# Substitutions in a nanobody against a Cytophagia FeS cluster biogenesis protein

A phenylalanine, flanked by glycine and tyrosine on a strand, marks this site on the target, an FeS cluster biogenesis domain-containing protein from Cytophagia. All structures and binding effects here are computed, and none is measured.

Target sequence: MSNTGAPVRFTESAKANLLPLVHDGKMPEPFIRVGMKGGTCGGTYVLGFDSKTEFDEEYLIDEIPLLIDRRQLLFVLGTEIDFEARANGFYLHKPSTL

Starting nanobody: QVQLQESGGGLVQPGGSLRLSCAASGLISRINIMGWFRQAPGKEREFVAMISFIFGGIDYADSVKGRFTISRDNGKNTVYLQMDSLKPEDTAVYYCAATTNFLLGSDEEEDYDSWGQGTQVTVSS

In silico complex, binder last:
């Protein structure tokens, strides 16, 4: 598990909305998955509850247990997971610089 | 192994209202977002609305904002689409969809893993 090379990061707002689920044992699955769906030129980000598979790499980031499929790592690397209170939901952002 | 069943479609006059329902069954514990898409004759299927179960976020296509309202029952396994001020342009087959994703902006077909068979809504005089 890498602390300085974490593949994604959570904003303070995202942590505030996820950590209660983690701490209170209210996650319906053991991990949160960050990934891609579609696999075509129009693939989109996924953030959801999931269980580990043989393709997954496990991370613990800010006390949040997280999975990324190794085959998708480059597609999600460097994303920021944020919560928008006005929209009452989550977004993934890629930084404008690499 | 999630099954979705839509109901409530029909024929309605312009300016009228319909309420669609979508019941989810099977392996529903992992569903976090349910939504509605529609497909008019000769057109691609397009996003209509979505609701996130755990975090409560709601999103709509611009073409239906202010006229359509998505909601869900307390049990998390039925979602409704209240359609008011209906126009002929709203004529389409309406599909219910579900996914484990929590992201708002899940407005692409590829975001959704489970689909209903569709219910016809026809708006005409």
């Amino acid at each position: 598990m890498s602390n300085t090379g974490a593949p994604v990061r959570f904003t303070e707002s995202a942590k505030a909305n996820l950590l209660p689920l983690v701490h209170d044992g209210k996650m319906p699955e053991p991990f949160i998955r960050v990934g891609m769906k579609g696999g075509t030129c129009g693939g989109t980000y996924v953030l959801g509850f999931d269980s580990k598979t043989e393709f997954d790499e496990e991370y613990l980031i800010d006390e949040i247990p997280l999975l990324i499929d190794r085959r998708q790592l480059l597609f999600v690397l460097g994303t920021e997971i944020d919560f928008e209170a006005r929209a009452n939901g989550f977004y993934l952002h890629k930084p404008s610089t690499l | 192994q999630v099954q979705l069943q839509e109901s409530g479609g029909g024929l309605v006059q312009p300016g009228g209202s319909l309420r669609l329902s979508c019941a989810a069954s099977g392996l529903i514990s992992r569903i976090n977002i349910m939504g509605w898409f529609r497909q008019a004759p000769g057109k691609e299927r397009e996003f209509v609305a979505m609701i996130s179960f755990i975090f409560g976020g709601i999103d709509y296509a611009d073409s239906v904002k202010g006229r359509f309202t998505i909601s869900r029952d307390n049990g998390k396994n039925t979602v409704y689409l209240q359609m008011d001020s209906l126009k002929p342009e709203d004529t389409a087959v309406y599909y219910c969809a579900a996914t484990t994703n929590f992201l708002l902006g899940s407005d692409e077909e590829e975001d959704y893993d489970s689909w209903g068979q569709g219910t016809q809504v026809t708006v005409s005089s």

Numbering runs sequentially along each chain, not by an antibody scheme. A script chooses substitutions in the binder's loops, CDR1 to CDR3. Each mutant is compared with the reference, the best design so far, and its substitutions are discarded unless it becomes the new reference.

## Leucine 103 to valine, aspartate 111 to phenylalanine, tyrosine 112 to glutamate

In CDR3, Leu103 lies across target Tyr45 to Leu47 and Phe90 to Leu92. Asp111's backbone hydrogen-bonds to target Lys37, which Tyr112 grazes. What is the predicted verdict?

Result: Detrimental. No reliable pose emerges, though valine may be too short to span both strands.

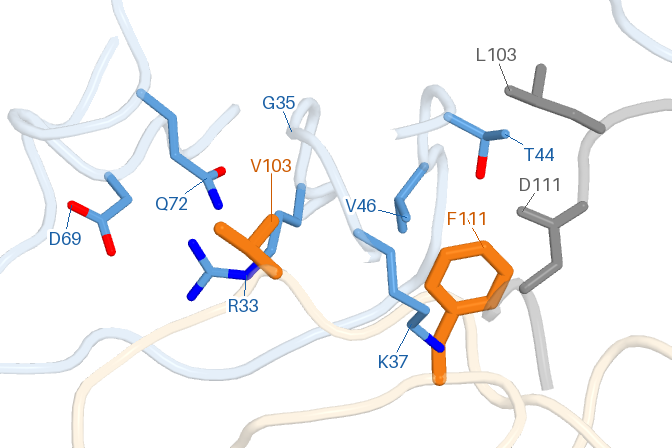
Leucine 103 to valine and aspartate 111 to phenylalanine overlaid on the earlier pose, old side chains gray, new ones orange, and target residues, including Lys37 and Val46, blue. The close-ups each come from a single predicted structure, whose polar contacts are dashed; a bond that most other predictions lack is treated as absent in the text.

## Asparagine 101 to arginine, serine 106 to leucine, aspartate 107 to threonine

In CDR3, Asn101 hydrogen-bonds to the target backbone at Tyr45 and Leu47, while the other two lack steady contacts. What would you expect binding to do?

Result: Probably weaken. The pose is uncertain, but arginine may be too long to recreate those bonds.

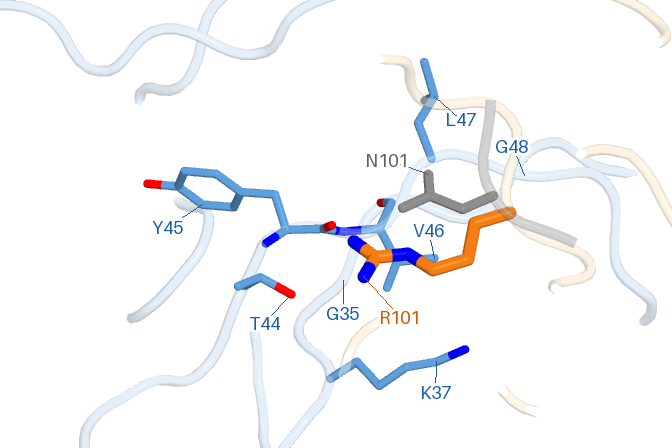
Asparagine 101 to arginine, overlaid on the earlier pose near target Tyr45 and Leu47.

## Aspartate 111 to asparagine

Asp111 bonds through its backbone to target Lys37. Is this mutant predicted to bind more tightly than the reference?

Result: Yes, more tightly, and it becomes the reference. Asn111 loses that bond and merely brushes target Thr44, so the contacts leave the gain unexplained.

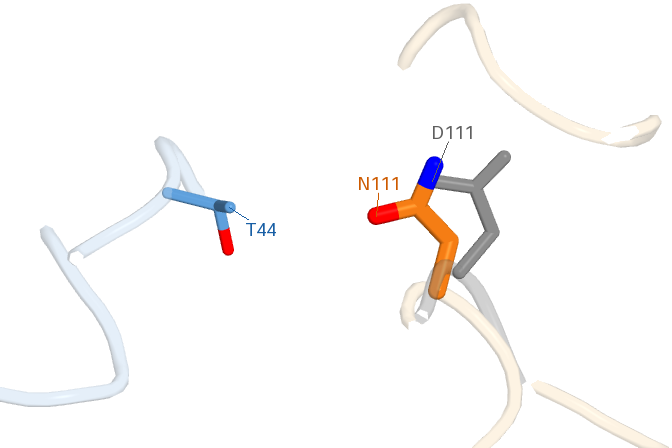
Aspartate 111 to asparagine near target Thr44, with the old binder overlaid on the new pose.

## Arginine 30 to glutamine, glycine 57 to serine, phenylalanine 102 to leucine

Arg30 in CDR1 forms salt bridges with target Glu29 and Asp50, and Gly57 in CDR2 grazes target Asn88. Phe102 in CDR3 nestles among target Leu18, Leu47, Gly48, Phe49 and Phe90. Is predicted binding up, down or flat?

Result: Far down. Ser57 gains a hydrogen bond to Asn88, but Gln30 loses both bridges and Leu102 misses Leu18. Lost charge and packing may both matter.

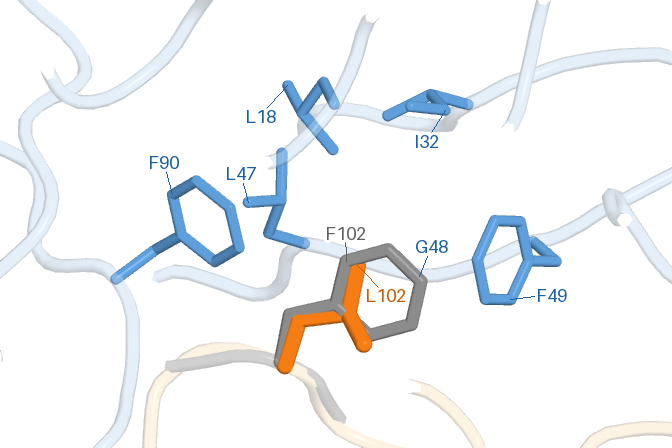
Phenylalanine 102 to leucine among target Leu18, Phe49 and Phe90.

## Isoleucine 54 to glycine, isoleucine 58 to asparagine, phenylalanine 102 to serine

In CDR2, Ile54 rests against target Leu21 and Phe49, while Ile58 has no steady partner. Phe102 occupies its hydrophobic patch. Would these swaps be a predicted upgrade?

Result: No, a large downgrade. The binder cannot be placed confidently, plausibly because glycine and serine remove so much nonpolar surface.

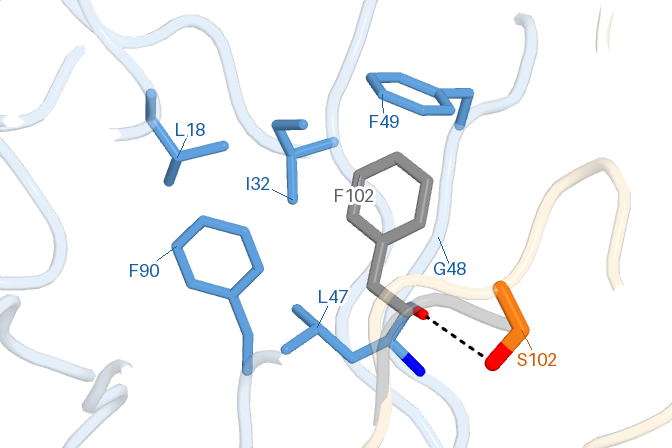
Phenylalanine 102 to serine among target Leu47, Phe49 and Phe90.

## Arginine 30 to isoleucine, threonine 100 to arginine, aspartate 113 to arginine

Arg30 pairs with target Glu29 and Asp50. In CDR3, Thr100 skims target Leu47 and Gly48, and Asp113 pairs with target Lys37. How would this mutant be expected to fare?

Result: Likely far worse than the reference. No dependable pose results. Isoleucine cannot form salt bridges, and Arg113 may repel Lys37.

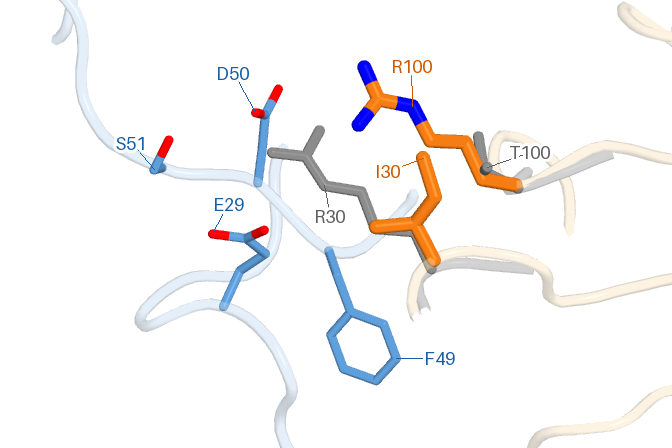
Arginine 30 to isoleucine and threonine 100 to arginine, overlaid on the earlier pose near target Glu29 and Asp50.

## Arginine 30 to lysine, glycine 57 to arginine, threonine 100 to methionine

Arg30 bridges to target Glu29 and Asp50, while Gly57 and Thr100 make only glancing contact. What is the computed verdict?

Result: Beneficial, and all three carry forward. Lys30 keeps the Asp50 bridge, Arg57 grazes target Ala87 to Gly89, and Met100 settles against target Arg33, Val46, Gly48 and Asp50. Methionine's reach may help, though this mutant alone cannot assign credit.

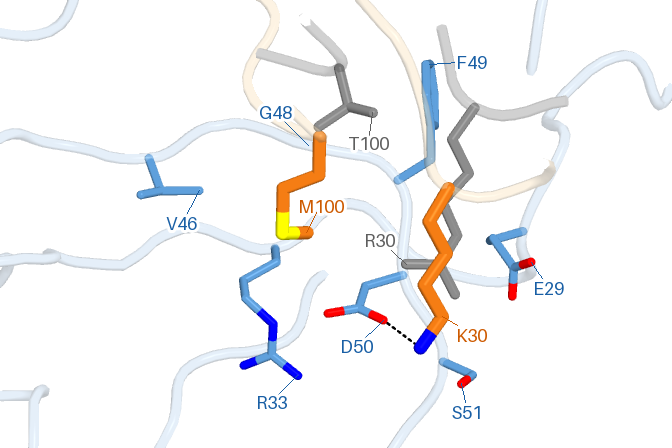
Arginine 30 to lysine and threonine 100 to methionine near target Glu29, Arg33 and Asp50.

## Phenylalanine 55 to threonine

Phe55 in CDR2 contacts target Leu18, Leu21, Phe49 and Phe90. What would you expect threonine to do to binding?

Result: Probably weaken it greatly. Thr55 hydrogen-bonds with target Asn88, but the ring's contacts vanish, and binder Ile54 and Met100 lose some packing. In this background, the new bonds apparently cannot compensate.

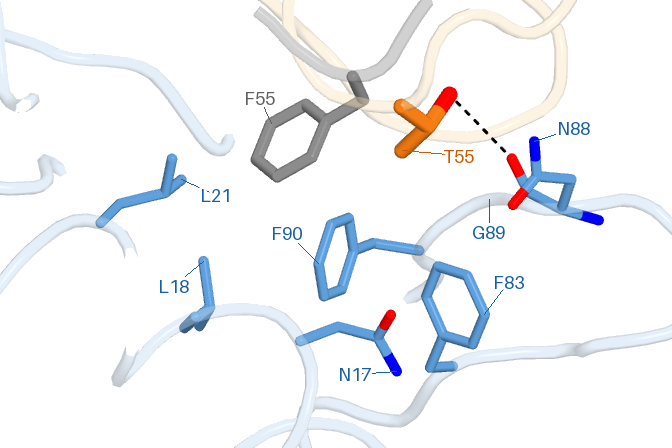
Phenylalanine 55 to threonine near target Leu21, Asn88 and Phe90.

## Lysine 30 to arginine, isoleucine 33 to alanine, asparagine 101 to arginine

Lys30 pairs with target Asp50, Ile33 in CDR1 has no steady contact, and Asn101 bonds to the target backbone. Is tighter binding predicted?

Result: No, much weaker. The pose is unresolved. Arg30 appears in earlier references, so suspicion falls on Arg101 or Ala33.

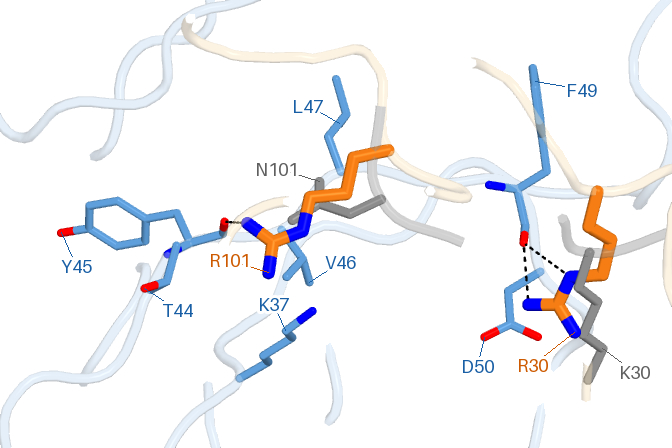
Asparagine 101 to arginine and lysine 30 to arginine near target Tyr45, Leu47 and Asp50.

## Phenylalanine 102 to leucine, leucine 103 to tyrosine, leucine 104 to valine

All three CDR3 residues touch target Phe90, and the backbones of Phe102 and Leu104 pair with target Leu47 and Phe90, respectively. Does modelled binding rise, fall or hold?

Result: It falls sharply, with no trustworthy pose. These side chains probably need a matching shape as well as hydrophobicity.

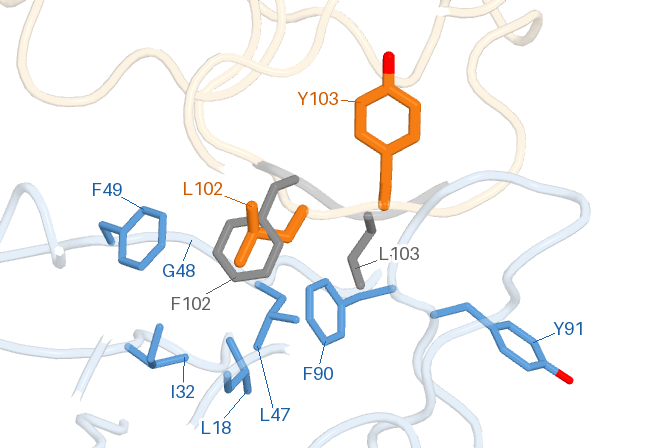
Phenylalanine 102 to leucine and leucine 103 to tyrosine near target Leu47 and Phe90.

## Serine 29 to tyrosine, asparagine 101 to arginine, leucine 103 to glutamine

Ser29 in CDR1 hydrogen-bonds to target Glu29, while Asn101 and Leu103 engage the target's strands. Suppose all three change: is that a predicted upgrade?

Result: No, a steep downgrade. Placement is uncertain, but lost hydrogen bonds and a polar glutamine on a nonpolar surface could each hurt.

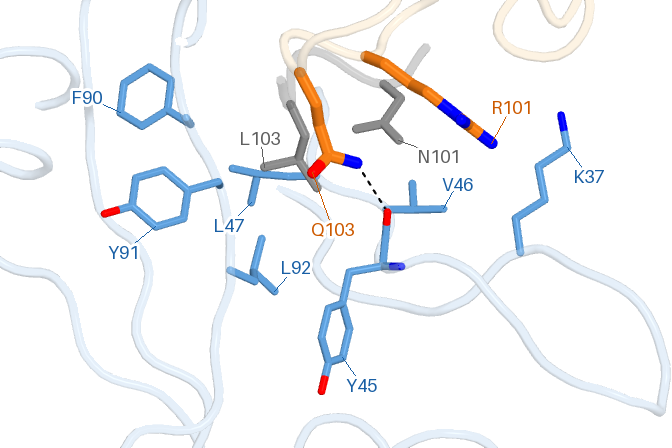
Leucine 103 to glutamine and asparagine 101 to arginine near target Tyr45, Leu47 and Leu92.

## Methionine 100 to asparagine, phenylalanine 102 to isoleucine, aspartate 113 to serine

Met100 and Phe102 both press against target Gly48 and its surroundings, and Asp113 pairs with target Lys37. How should this mutant fare in prediction?

Result: Likely far worse. Asn100 and Ser113 make only faint contact, and Ile102 loses target Leu18, Gly48 and Phe49. Thinner packing and the missing salt bridge may share the blame.

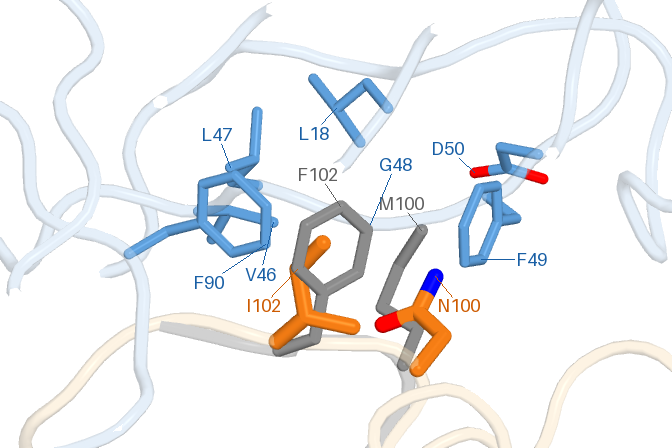
Phenylalanine 102 to isoleucine and methionine 100 to asparagine near target Gly48 and Phe49.

## Methionine 100 to lysine, phenylalanine 102 to tyrosine, leucine 104 to phenylalanine

Met100 touches target Arg33, Phe102 reaches target Leu18, and Leu104 covers target Ala87 and Gly89 to Tyr91. What verdict does prediction give?

Result: Strongly detrimental, without a settled pose. Lysine may repel Arg33, and the larger aromatics may crowd the site.

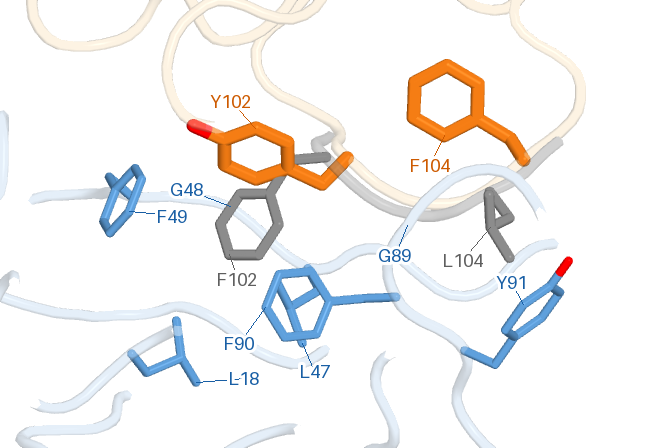
Phenylalanine 102 to tyrosine and leucine 104 to phenylalanine near target Leu18, Phe90 and Tyr91.

## Phenylalanine 55 to methionine, leucine 103 to tyrosine, asparagine 111 to isoleucine

Phe55 meets the target's helical Leu18 and Leu21, Leu103 spans two strands, and Asn111 brushes target Lys37 and Thr44. What effect on binding would you expect?

Result: Probably a large weakening. Met55 touches target Phe83 and Phe90 but leaves the helix, and Tyr103 loses target Val46, Leu47 and Phe90. Poorer hydrophobic fit is a likely cause.

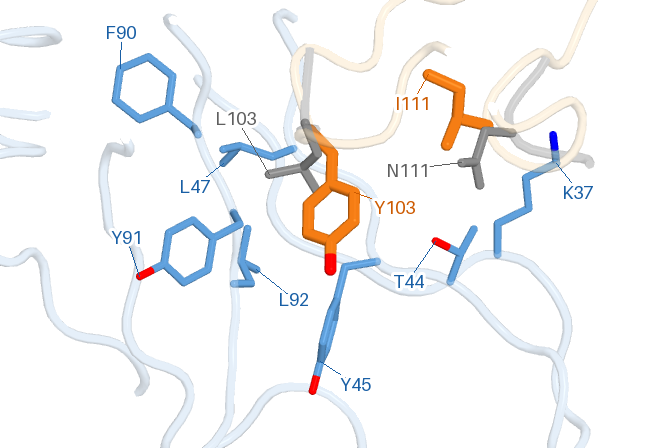
Leucine 103 to tyrosine and asparagine 111 to isoleucine near target Lys37, Tyr45 and Tyr91.

## Methionine 100 to threonine

Met100 lies against target Arg33, Val46, Gly48 and Asp50. Is this reversion predicted to bind more tightly?

Result: No, far less tightly. Thr100 only skims target Leu47 to Phe49. This isolates methionine's contribution, probably its ability to cover surface that threonine cannot reach.

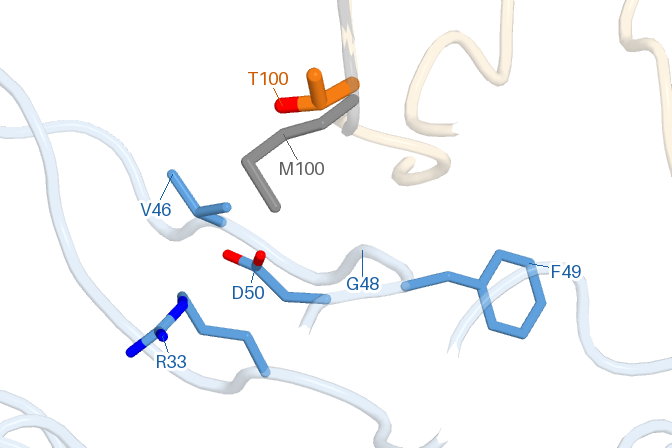
Methionine 100 to threonine near target Arg33, Val46 and Asp50.

## Phenylalanine 55 to threonine, serine 106 to glutamine, asparagine 111 to aspartate

Phe55 sits on the hydrophobic patch, Ser106 has no steady partner, and Asn111 grazes target Lys37 and Thr44. Up, down or flat for predicted binding?

Result: Far up, making this the reference. Thr55 hydrogen-bonds with target Asn88 and touches target Phe90, Asp111 regains its backbone bond to Lys37, and Gln106 makes no steady contact. Binder Lys30 and Arg57 add hydrogen bonds to target Ser51 and Ala87, respectively.

Separately, Thr55 and Asp111 each fared worse than the residues they replace here. The gain therefore seems to depend on context, perhaps through a shift in how the loops sit.

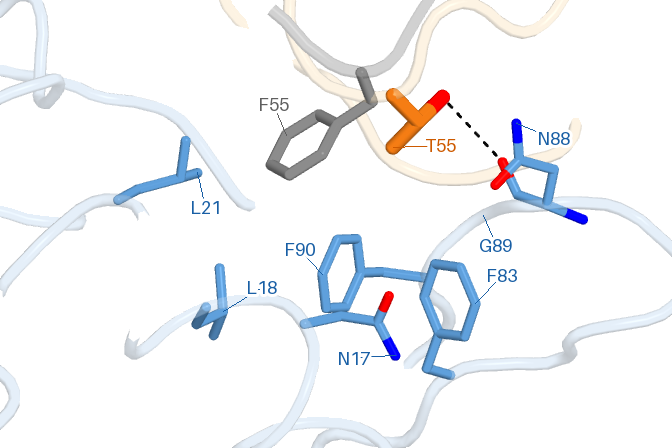
Phenylalanine 55 to threonine beside target Leu21, Asn88 and Phe90.

## Leucine 104 to lysine

Leu104 rests on target Ala87, Gly89 and Phe90. Would lysine be a predicted upgrade?

Result: No, a large downgrade. Lys104 keeps the backbone bond and gains a salt bridge with target Glu84, but stops packing against Ala87 and Phe90. The charge pair probably cannot repay that loss.

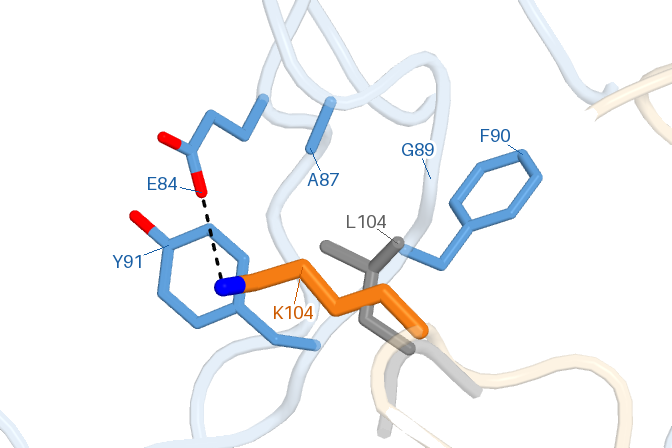
Leucine 104 to lysine near target Glu84, Ala87 and Phe90.

## Asparagine 32 to leucine, isoleucine 54 to glutamate, arginine 57 to tyrosine

Asn32 in CDR1 grazes target Phe49, Ile54 leans on that ring, and Arg57 bonds to target Ala87's backbone. How would this mutant be expected to compare?

Result: Likely far worse. No clear pose emerges, though burying glutamate against Phe49 could be costly.

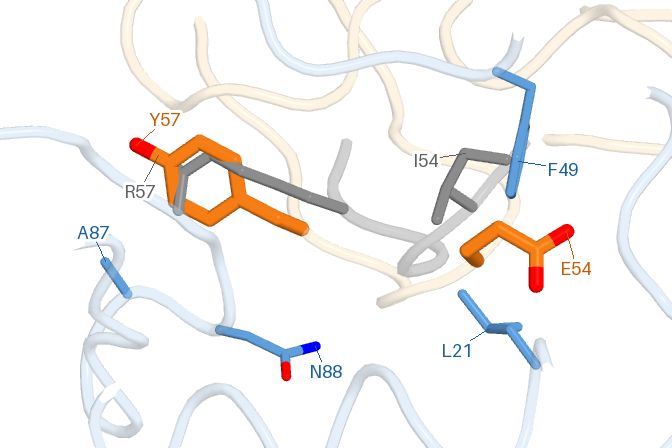
Arginine 57 to tyrosine and isoleucine 54 to glutamate near target Phe49 and Ala87.

## Asparagine 101 to tryptophan

Asn101 bonds to the target backbone at Tyr45 and Leu47 and touches Val46 between them. What is the modelled verdict?

Result: Strongly detrimental. Trp101 spreads across target Arg33, Lys37 and Val46 to Gly48, but those bonds disappear, as does binder Asp111's bond to Lys37. Added bulk apparently cannot replace well-placed hydrogen bonds.

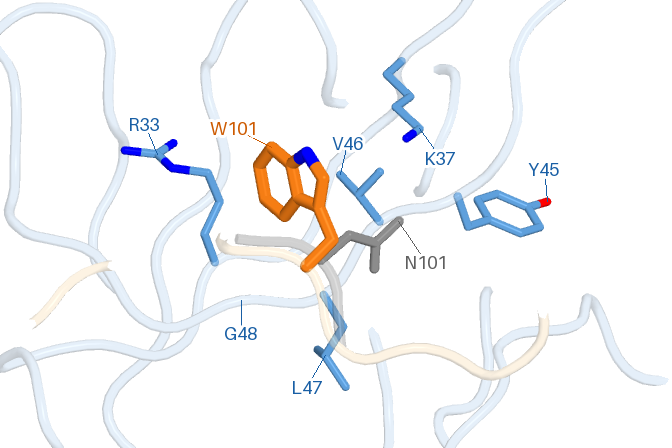
Asparagine 101 to tryptophan near target Arg33, Lys37 and Val46.

## What does this target want from a binder?

The best design, predicted to bind far better than the start, carries lysine 30, threonine 55, arginine 57, methionine 100 and glutamine 106. Position 111 is back to aspartate.

Final nanobody: QVQLQESGGGLVQPGGSLRLSCAASGLISKINIMGWFRQAPGKEREFVAMISFITGRIDYADSVKGRFTISRDNGKNTVYLQMDSLKPEDTAVYYCAATMNFLLGQDEEEDYDSWGQGTQVTVSS

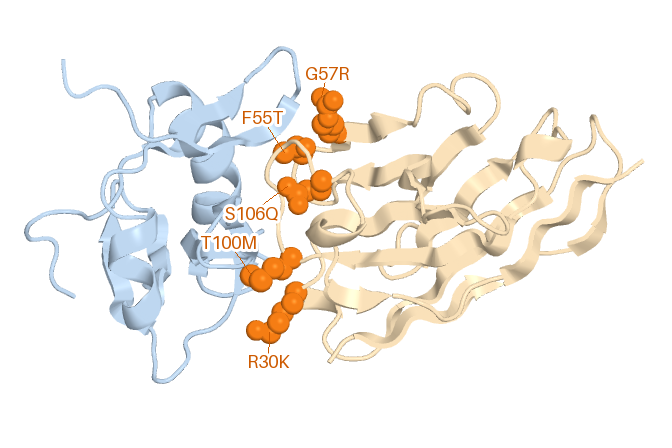
The final complex, target pale blue and binder pale orange, with side chains that differ from the start as orange spheres.

The predictions favor a CDR3 closely fitted to the target's strands. That means a long, nonpolar Met100, a compact Asn101 bonding to backbone, and hydrophobic Phe102, Leu103 and Leu104 around target Phe90. Single substitutions support positions 100, 101 and 104, while evidence for 102 and 103 comes only from combinations.

Around this core, the favored designs keep Ile54 against target Phe49, a positive residue at 30 for target Asp50, and Asp113 for target Lys37. Thr55 is favored only alongside Gln106 and Asp111, so the three are best kept together.

The predictions argue against shortening position 100, enlarging 101, reshaping 102 or 103, or putting lysine at 104, even when it gains a salt bridge.